# Side-chain variants of a minibinder against an archaeal tRNA methyltransferase

The target is tRNA (cytidine(56)-2'-O)-methyltransferase from Methanococcus maripaludis.

Target sequence: MTIEILRLGHRGERDKRISTHVALTSRALGAKKIIFTEEDKHVKESVERIVDSWGGDFKFEVVKSWRTYTKRFKDNGIVVHLTMYGENINKIMTEIREDISKTNKNLLLIIGAEKVPREAYDLADYNLSVGNQPHSEVAALAIFLDRLTEGKTLYSEYNDAKIKVTPSKSEKCVFVEKD

Starting binder, 67 residues: GEPDDANLDPYDRDEKLYARAIEIMDELERRTGSKDHRFSARGYNVRVIMFKNEKGKTQYLIKAYPQ

Modelled complex:
Amino acid sequence: MTIEILRLGHRGERDKRISTHVALTSRALGAKKIIFTEEDKHVKESVERIVDSWGGDFKFEVVKSWRTYTKRFKDNGIVVHLTMYGENINKIMTEIREDISKTNKNLLLIIGAEKVPREAYDLADYNLSVGNQPHSEVAALAIFLDRLTEGKTLYSEYNDAKIKVTPSKSEKCVFVEKD
Amino acid sequence: GEPDDANLDPYDRDEKLYARAIEIMDELERRTGSKDHRFSARGYNVRVIMFKNEKGKTQYLIKAYPQ
Repeated sequence: MTIEILRLGHRGERDKRISTHVALTSRALGAKKIIFTEEDKHVKESVERIVDSWGGDFKFEVVKSWRTYTKRFKDNGIVVHLTMYGENINKIMTEIREDISKTNKNLLLIIGAEKVPREAYDLADYNLSVGNQPHSEVAALAIFLDRLTEGKTLYSEYNDAKIKVTPSKSEKCVFVEKD
Repeated sequence: GEPDDANLDPYDRDEKLYARAIEIMDELERRTGSKDHRFSARGYNVRVIMFKNEKGKTQYLIKAYPQ
């Protein structure tokens, strides 16, 4: 099973940091790729640099039509839309995991609704809230991914990483490979 | 490059610390032959241990805490 993240609604200069943080959080928590509807060079370069230093094969992709991509994904995948107005994650996550287990389908997570949020609702198999209070889309993404993976990806290792953190009580502790 | 330092996230600043620590470590190892050194870099007290892995590549264990 693979996890892909589709972030809608990138707004130029305003969103460069949030889109980068969404991408890096997606990678850190076990997603295979991040998908945008337009290319931001800063975001792309930041993601590529992190993959080069910290390892893995996480992909940055851009699609012309997120609707077409999502419809095609549904042929053999499960689509989840994160929205504060969706169904309670605590009630629905077990159903999502069971659906994945029974069908061996991949998962597409849609975040960052555009000005036409109805279509994201309509295409999604699940419309899910991570709490009903306003908060960060990065926080919603992180909680969803951690609940989906049951914490198994938080400390995953990338064998090709040039930099590897060793957890420590009191200091930064890392292995760094030269060459 | 130095143009982007002002907008770096913490993980980017940490990578600069590690790169600087390695530069200092390489010079010290070249001068002394020792593979275990303590020094200051970028506001941190740093210890670096240099070794080779199974593939013969140089690796560094870097431990750092703020001054």

The site has two parts. The binder's third strand pairs with a target strand running from Lys172 to Glu177. Alongside, the binder's second helix and the loop before it reach a helical patch that includes target Arg17, His21, Leu24, Arg49, Ile50 and Trp54.

All structures and binding outcomes here are computed, not measured.

## Variant 1

With tryptophan in place of both Asp12 and Gln59, the variant is predicted to bind as well as the starting design. On the helix, position 12 trades a salt bridge with target Arg49 for packing against target Leu24 and Ile50. On the strand, Trp59 spreads over target Lys162, Lys164 and Phe175 to Glu177. Binder Asp9 loses its polar contacts, perhaps offsetting the added packing. Neither substitution is kept.

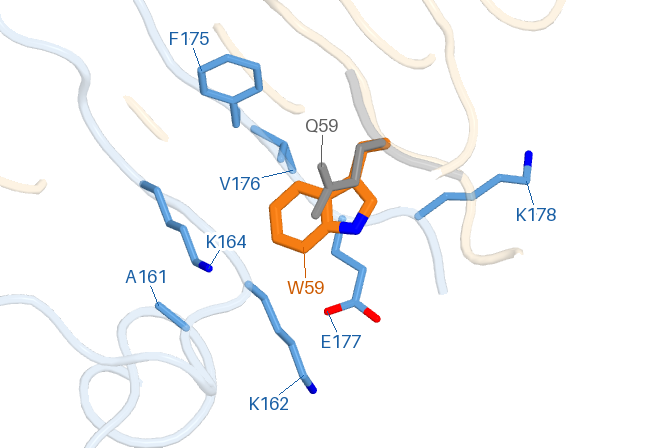
Tryptophan in place of Gln59 near target Lys162, Lys164, Phe175 and Glu177, with the old side chain gray, the new one orange and the target blue. Dashes in these pictures mark polar contacts in a single prediction; the text goes by what most predictions agree on, which may be fewer bonds.

## Variant 2

If arginine replaces Lys57, threonine replaces Lys63 and arginine replaces Tyr65, predicted binding goes up. All three sit on the pairing strand. Arg57 adds a salt bridge to target Glu177, and Arg65 forms one with target Glu171, which the tyrosine only grazed. Thr63 preserves the packing on target Glu171 and Cys173. Better charge pairing is plausible, though the credit cannot be divided. This becomes the running best.

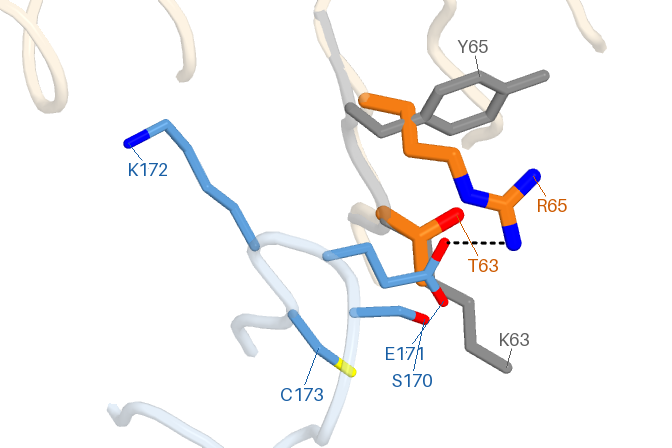
Threonine in place of Lys63 and arginine in place of Tyr65, beside target Ser170 to Cys173.

## Variant 3

With glutamate in place of both Asp9 and Asp12, modelled binding rises. In the running best, loop residue Asp9 only hydrogen-bonds to target His21; Glu9 also packs against that ring and pairs with target Arg17, probably through its longer reach. Glu12 retains the bridge to target Arg49. Both substitutions carry forward.

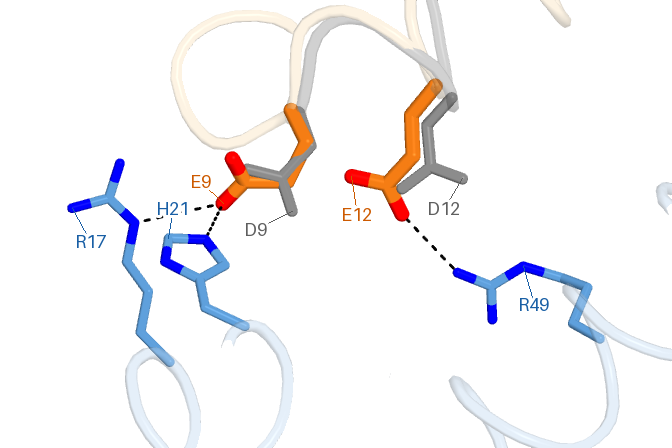
Glutamate in place of Asp9 and Asp12, with target Arg17, His21 and Arg49.

## Variant 4

Leucine in place of Thr63 leaves the complex's predicted stability about unchanged. Both side chains rest on target Glu171 and Cys173, so the extra hydrophobic bulk finds no new partner. Threonine stays.

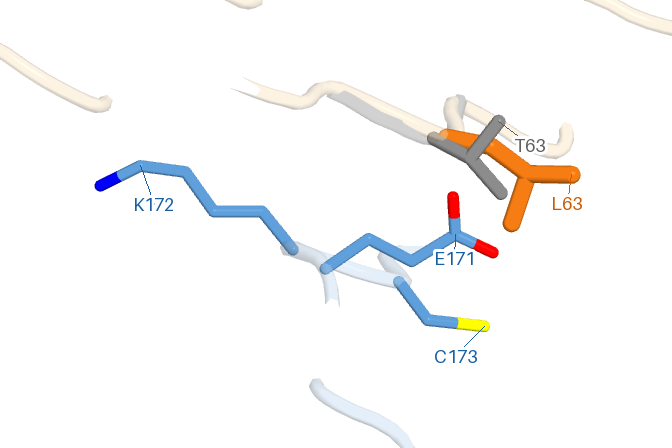
Leucine in place of Thr63, beside target Glu171 to Cys173.

## Variant 5

With phenylalanine in place of Tyr18 and arginine in place of Thr63, the target is predicted to be engaged as well as by the running best. Phe18 still covers target Ile163 and Val174, suggesting that the hydroxyl matters little. Arg63 gains a salt bridge to target Glu171 while binder Arg65 loses its own, apparently an even trade. Neither is kept.

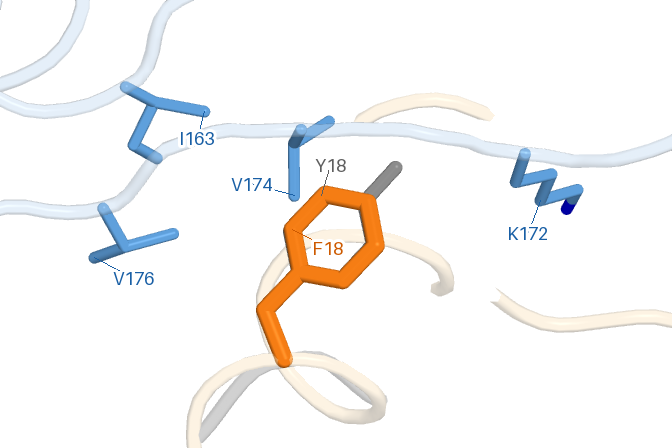
Phenylalanine in place of Tyr18, near target Ile163 and Val174.

## Variant 6

Isoleucine in place of both Thr58 and Ala64 is strongly unfavorable for predicted binding. Their backbone hydrogen bonds to target Lys178 and Lys172 survive, but binder Tyr44 leaves target Lys172 and binder Arg57 loses its salt bridge. Added bulk may disturb neighboring side chains, though neither position is tested alone. The running best stands.

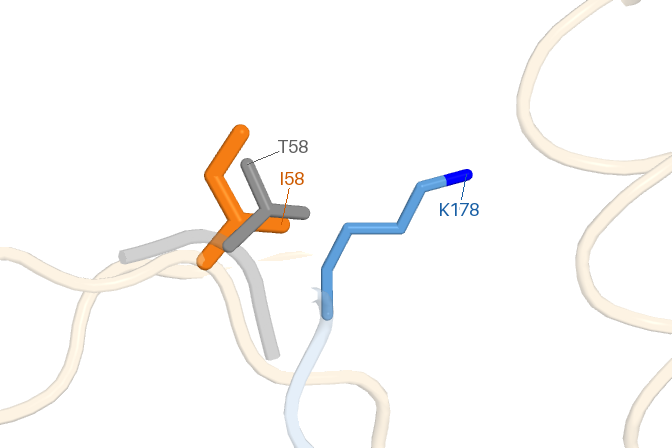
Isoleucine in place of Thr58, beside target Lys178.

## Variant 7

The variant with leucine in place of Glu15, isoleucine in place of Tyr60 and glutamate in place of Ile62 is predicted to bind far worse than the running best. It cannot be placed reliably on the target, so only the old contacts offer clues. Leucine cannot make Glu15's hydrogen bond to target Trp54, and Glu62 would put a charge against hydrophobic target Val174. Tyr60's ring, which lay on target Lys178, is also gone. All three are dropped.

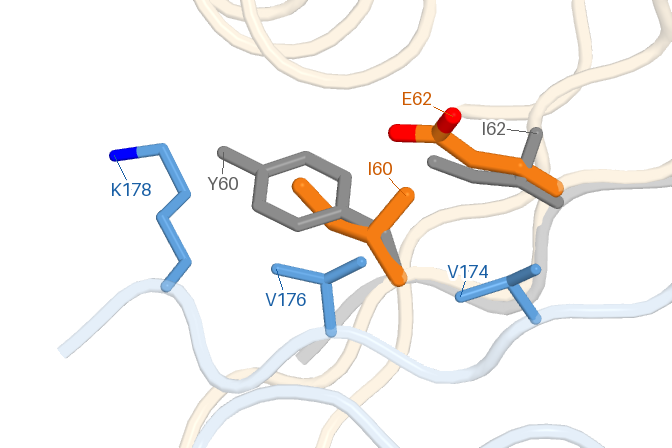
Isoleucine in place of Tyr60 and glutamate in place of Ile62, with target Val174, Val176 and Lys178.

## Variant 8

If phenylalanine replaces Tyr11 and tyrosine replaces Asp14 on the helix, predicted binding falls sharply. Phe11 still sits against target Leu24 and Ile50, but Tyr14 offers target Lys172 a hydrogen bond where there was a salt bridge. Binder Glu9 also loses its bridge to target Arg17. The missing charge pairs may explain the fall, and the variant is set aside.

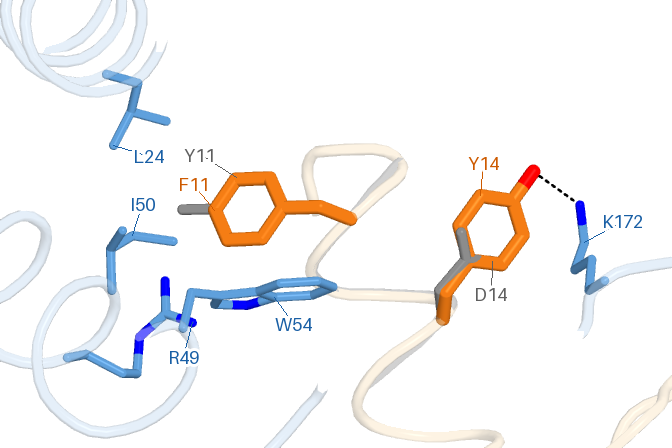
Phenylalanine in place of Tyr11 and tyrosine in place of Asp14, with target Leu24, Arg49, Ile50 and Lys172.

## Variant 9

With isoleucine in place of Leu61, modelled binding drops. Leucine lies against target Phe175, whereas its isomer hardly reaches it, perhaps because it branches closer to the backbone. The salt bridges of binder Arg57 and Arg65 also disappear. The substitution is not kept.

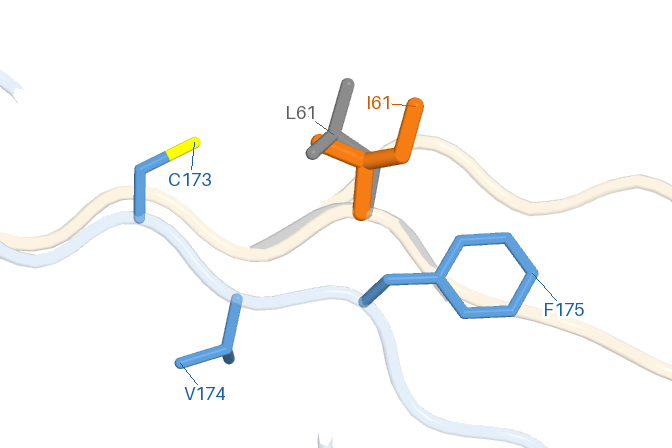
Isoleucine in place of Leu61, beside target Cys173 to Phe175.

## Variant 10

Isoleucine in place of Glu9, with histidine in place of Asn53, is predicted to destabilize the complex greatly. Ile9 settles against target Thr20, abandoning the polar contacts with target Arg17 and His21. Position 53, on the second strand, had little contact to lose, so the loop substitution seems the likelier cause, though it is not isolated. Both are dropped.

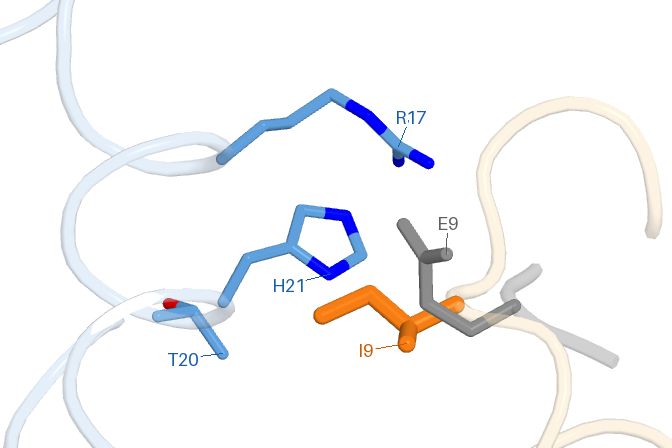
Isoleucine in place of Glu9, near target Arg17, Thr20 and His21.

## Variant 11

With lysine back in place of Arg57, the target is expected to be held about as well as before. Lysine also bridges to target Glu177, and arginine's hydrogen bond to the backbone of target Lys178 appears dispensable. Arginine stays.

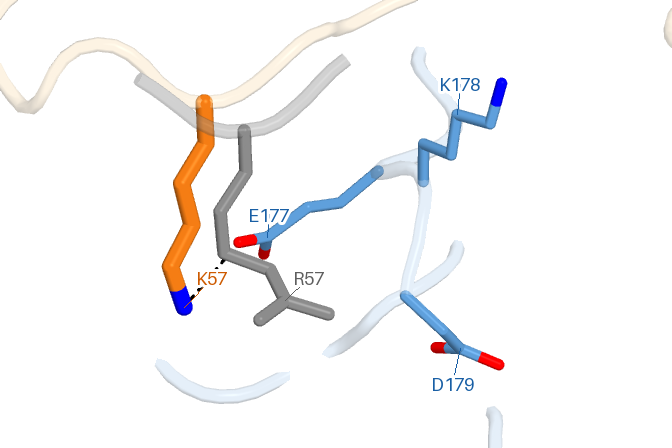
Lysine in place of Arg57, beside target Glu177 to Asp179.

## Variant 12

Lysine in place of Leu61 is slightly favorable for predicted binding. It keeps the packing on target Phe175, presumably through its aliphatic stem, and binder Arg65 gains a hydrogen bond to target Ser170. The contacts at position 61 do not themselves explain the small gain. This becomes the running best.

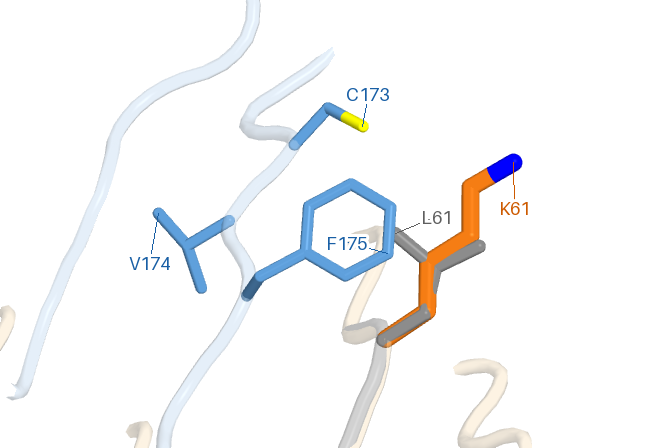
Lysine in place of Leu61, beside target Cys173 to Phe175.

## Variant 13

Lysine in place of Arg57, now alongside Lys61, gives a binder predicted to match the running best. Hydrogen bonds to the backbone of target Lys178 and Asp179 go, but the bridge to target Glu177 remains, again suggesting that either positive side chain serves. Arginine is retained.

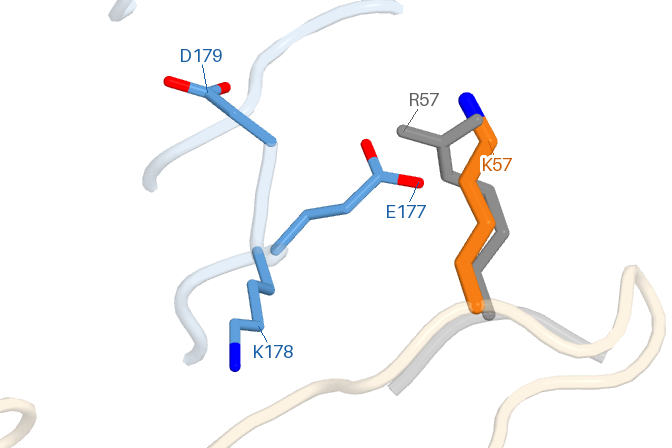
Lysine in place of Arg57, with target Glu177, Lys178 and Asp179.

## Variant 14

If tryptophan replaces Tyr18 and leucine replaces Thr63, computed binding goes down. The larger ring keeps target Val174 but shifts from target Ile163 toward Lys172 and Val176. Leu63 was neutral alone and keeps the same partners, so the tryptophan is probably responsible. Neither is kept.

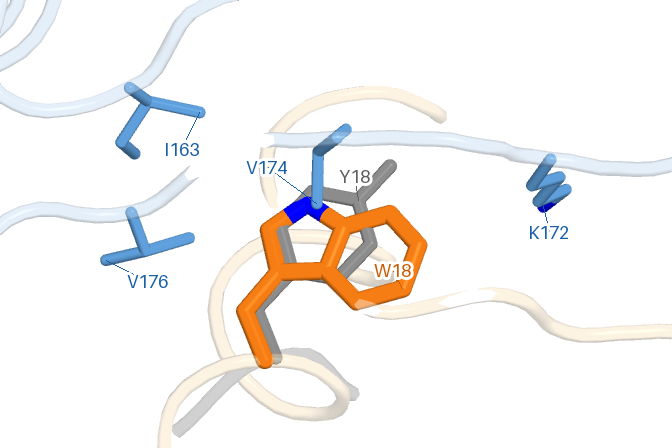
Tryptophan in place of Tyr18, among target Ile163, Lys172, Val174 and Val176.

## Variant 15

With arginine in place of Tyr44, histidine in place of Arg57 and methionine in place of Lys61, predicted binding drops steeply. Tyr44, on the second strand, packed against target Lys172; arginine brings a like charge close to it. His57 hydrogen-bonds to target Glu177 without a salt bridge, while Met61 touches target Cys173 and Phe175. Poorer electrostatics is a reasonable reading, and the running best stands.

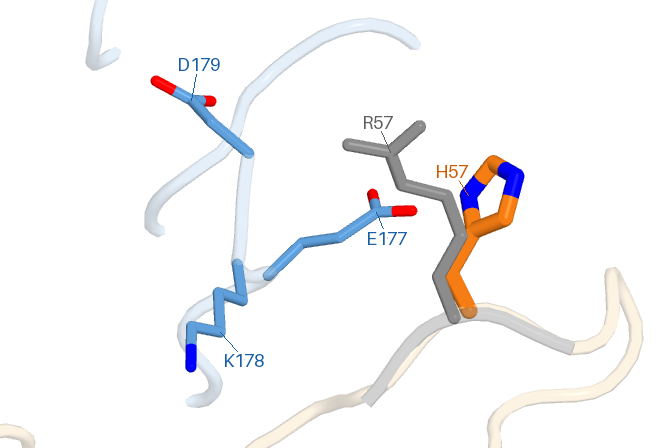
Histidine in place of Arg57, beside target Glu177 to Asp179.

## Variant 16

Isoleucine in place of Tyr60 is predicted to destabilize the complex. The backbone bond to target Val176 holds, but packing on target Lys178 is lost, probably because the shorter side chain cannot cover the lysine's stem as the ring does. Tyrosine stays.

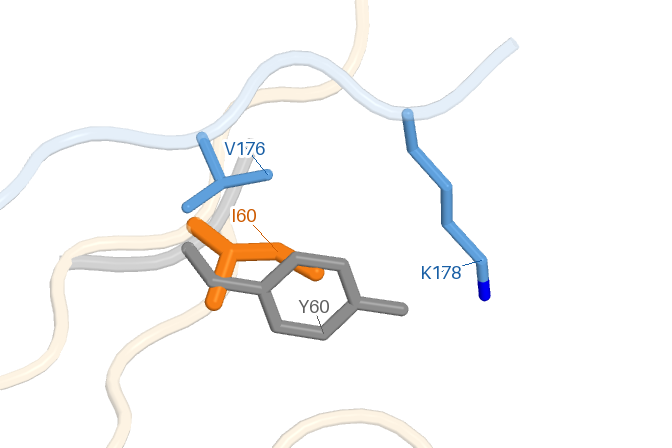
Isoleucine in place of Tyr60, with target Val176 and Lys178.

## What the target wants from a binder

The overall best is variant 12, predicted to bind far better than the start. It carries the substitutions to Glu9, Glu12, Arg57, Lys61, Thr63 and Arg65.

Final sequence: GEPDDANLEPYERDEKLYARAIEIMDELERRTGSKDHRFSARGYNVRVIMFKNEKGRTQYKITARPQ

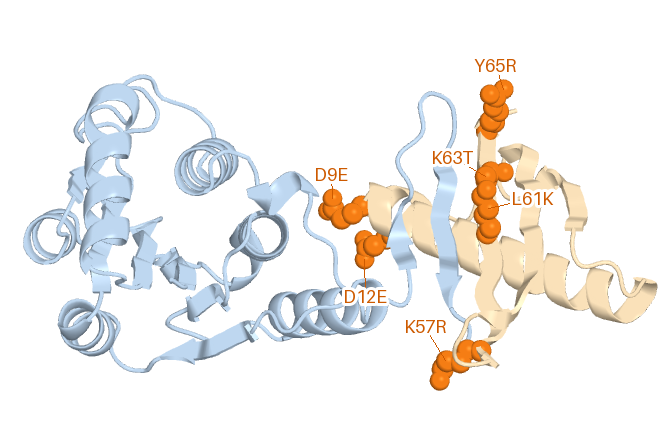
The final complex, with the target pale blue, the binder pale orange and side chains that differ from the start as orange spheres.

The predictions favor a binder strand paired to the target through the backbone of positions 58, 60, 62 and 64. Positive side chains flank it: lysine or arginine at 57 for target Glu177, and arginine at 65 for target Glu171. On the loop and helix, they favor acids at 9, 12 and 14, facing target Arg17, Arg49 and Lys172 respectively.

For packing, they favor tyrosine at 60 against target Lys178, tyrosine or phenylalanine at 18 over target Ile163 and Val174, and lysine or leucine at 61 on target Phe175. Position 63 is tolerant.

They disfavor isoleucine at 60 or 61 and probably tryptophan at 18. On the less certain evidence of combined substitutions, they also argue against removing the acids at 9 and 14, adding bulk at 58 and 64, or placing a positive charge at 44 or a negative one at 62.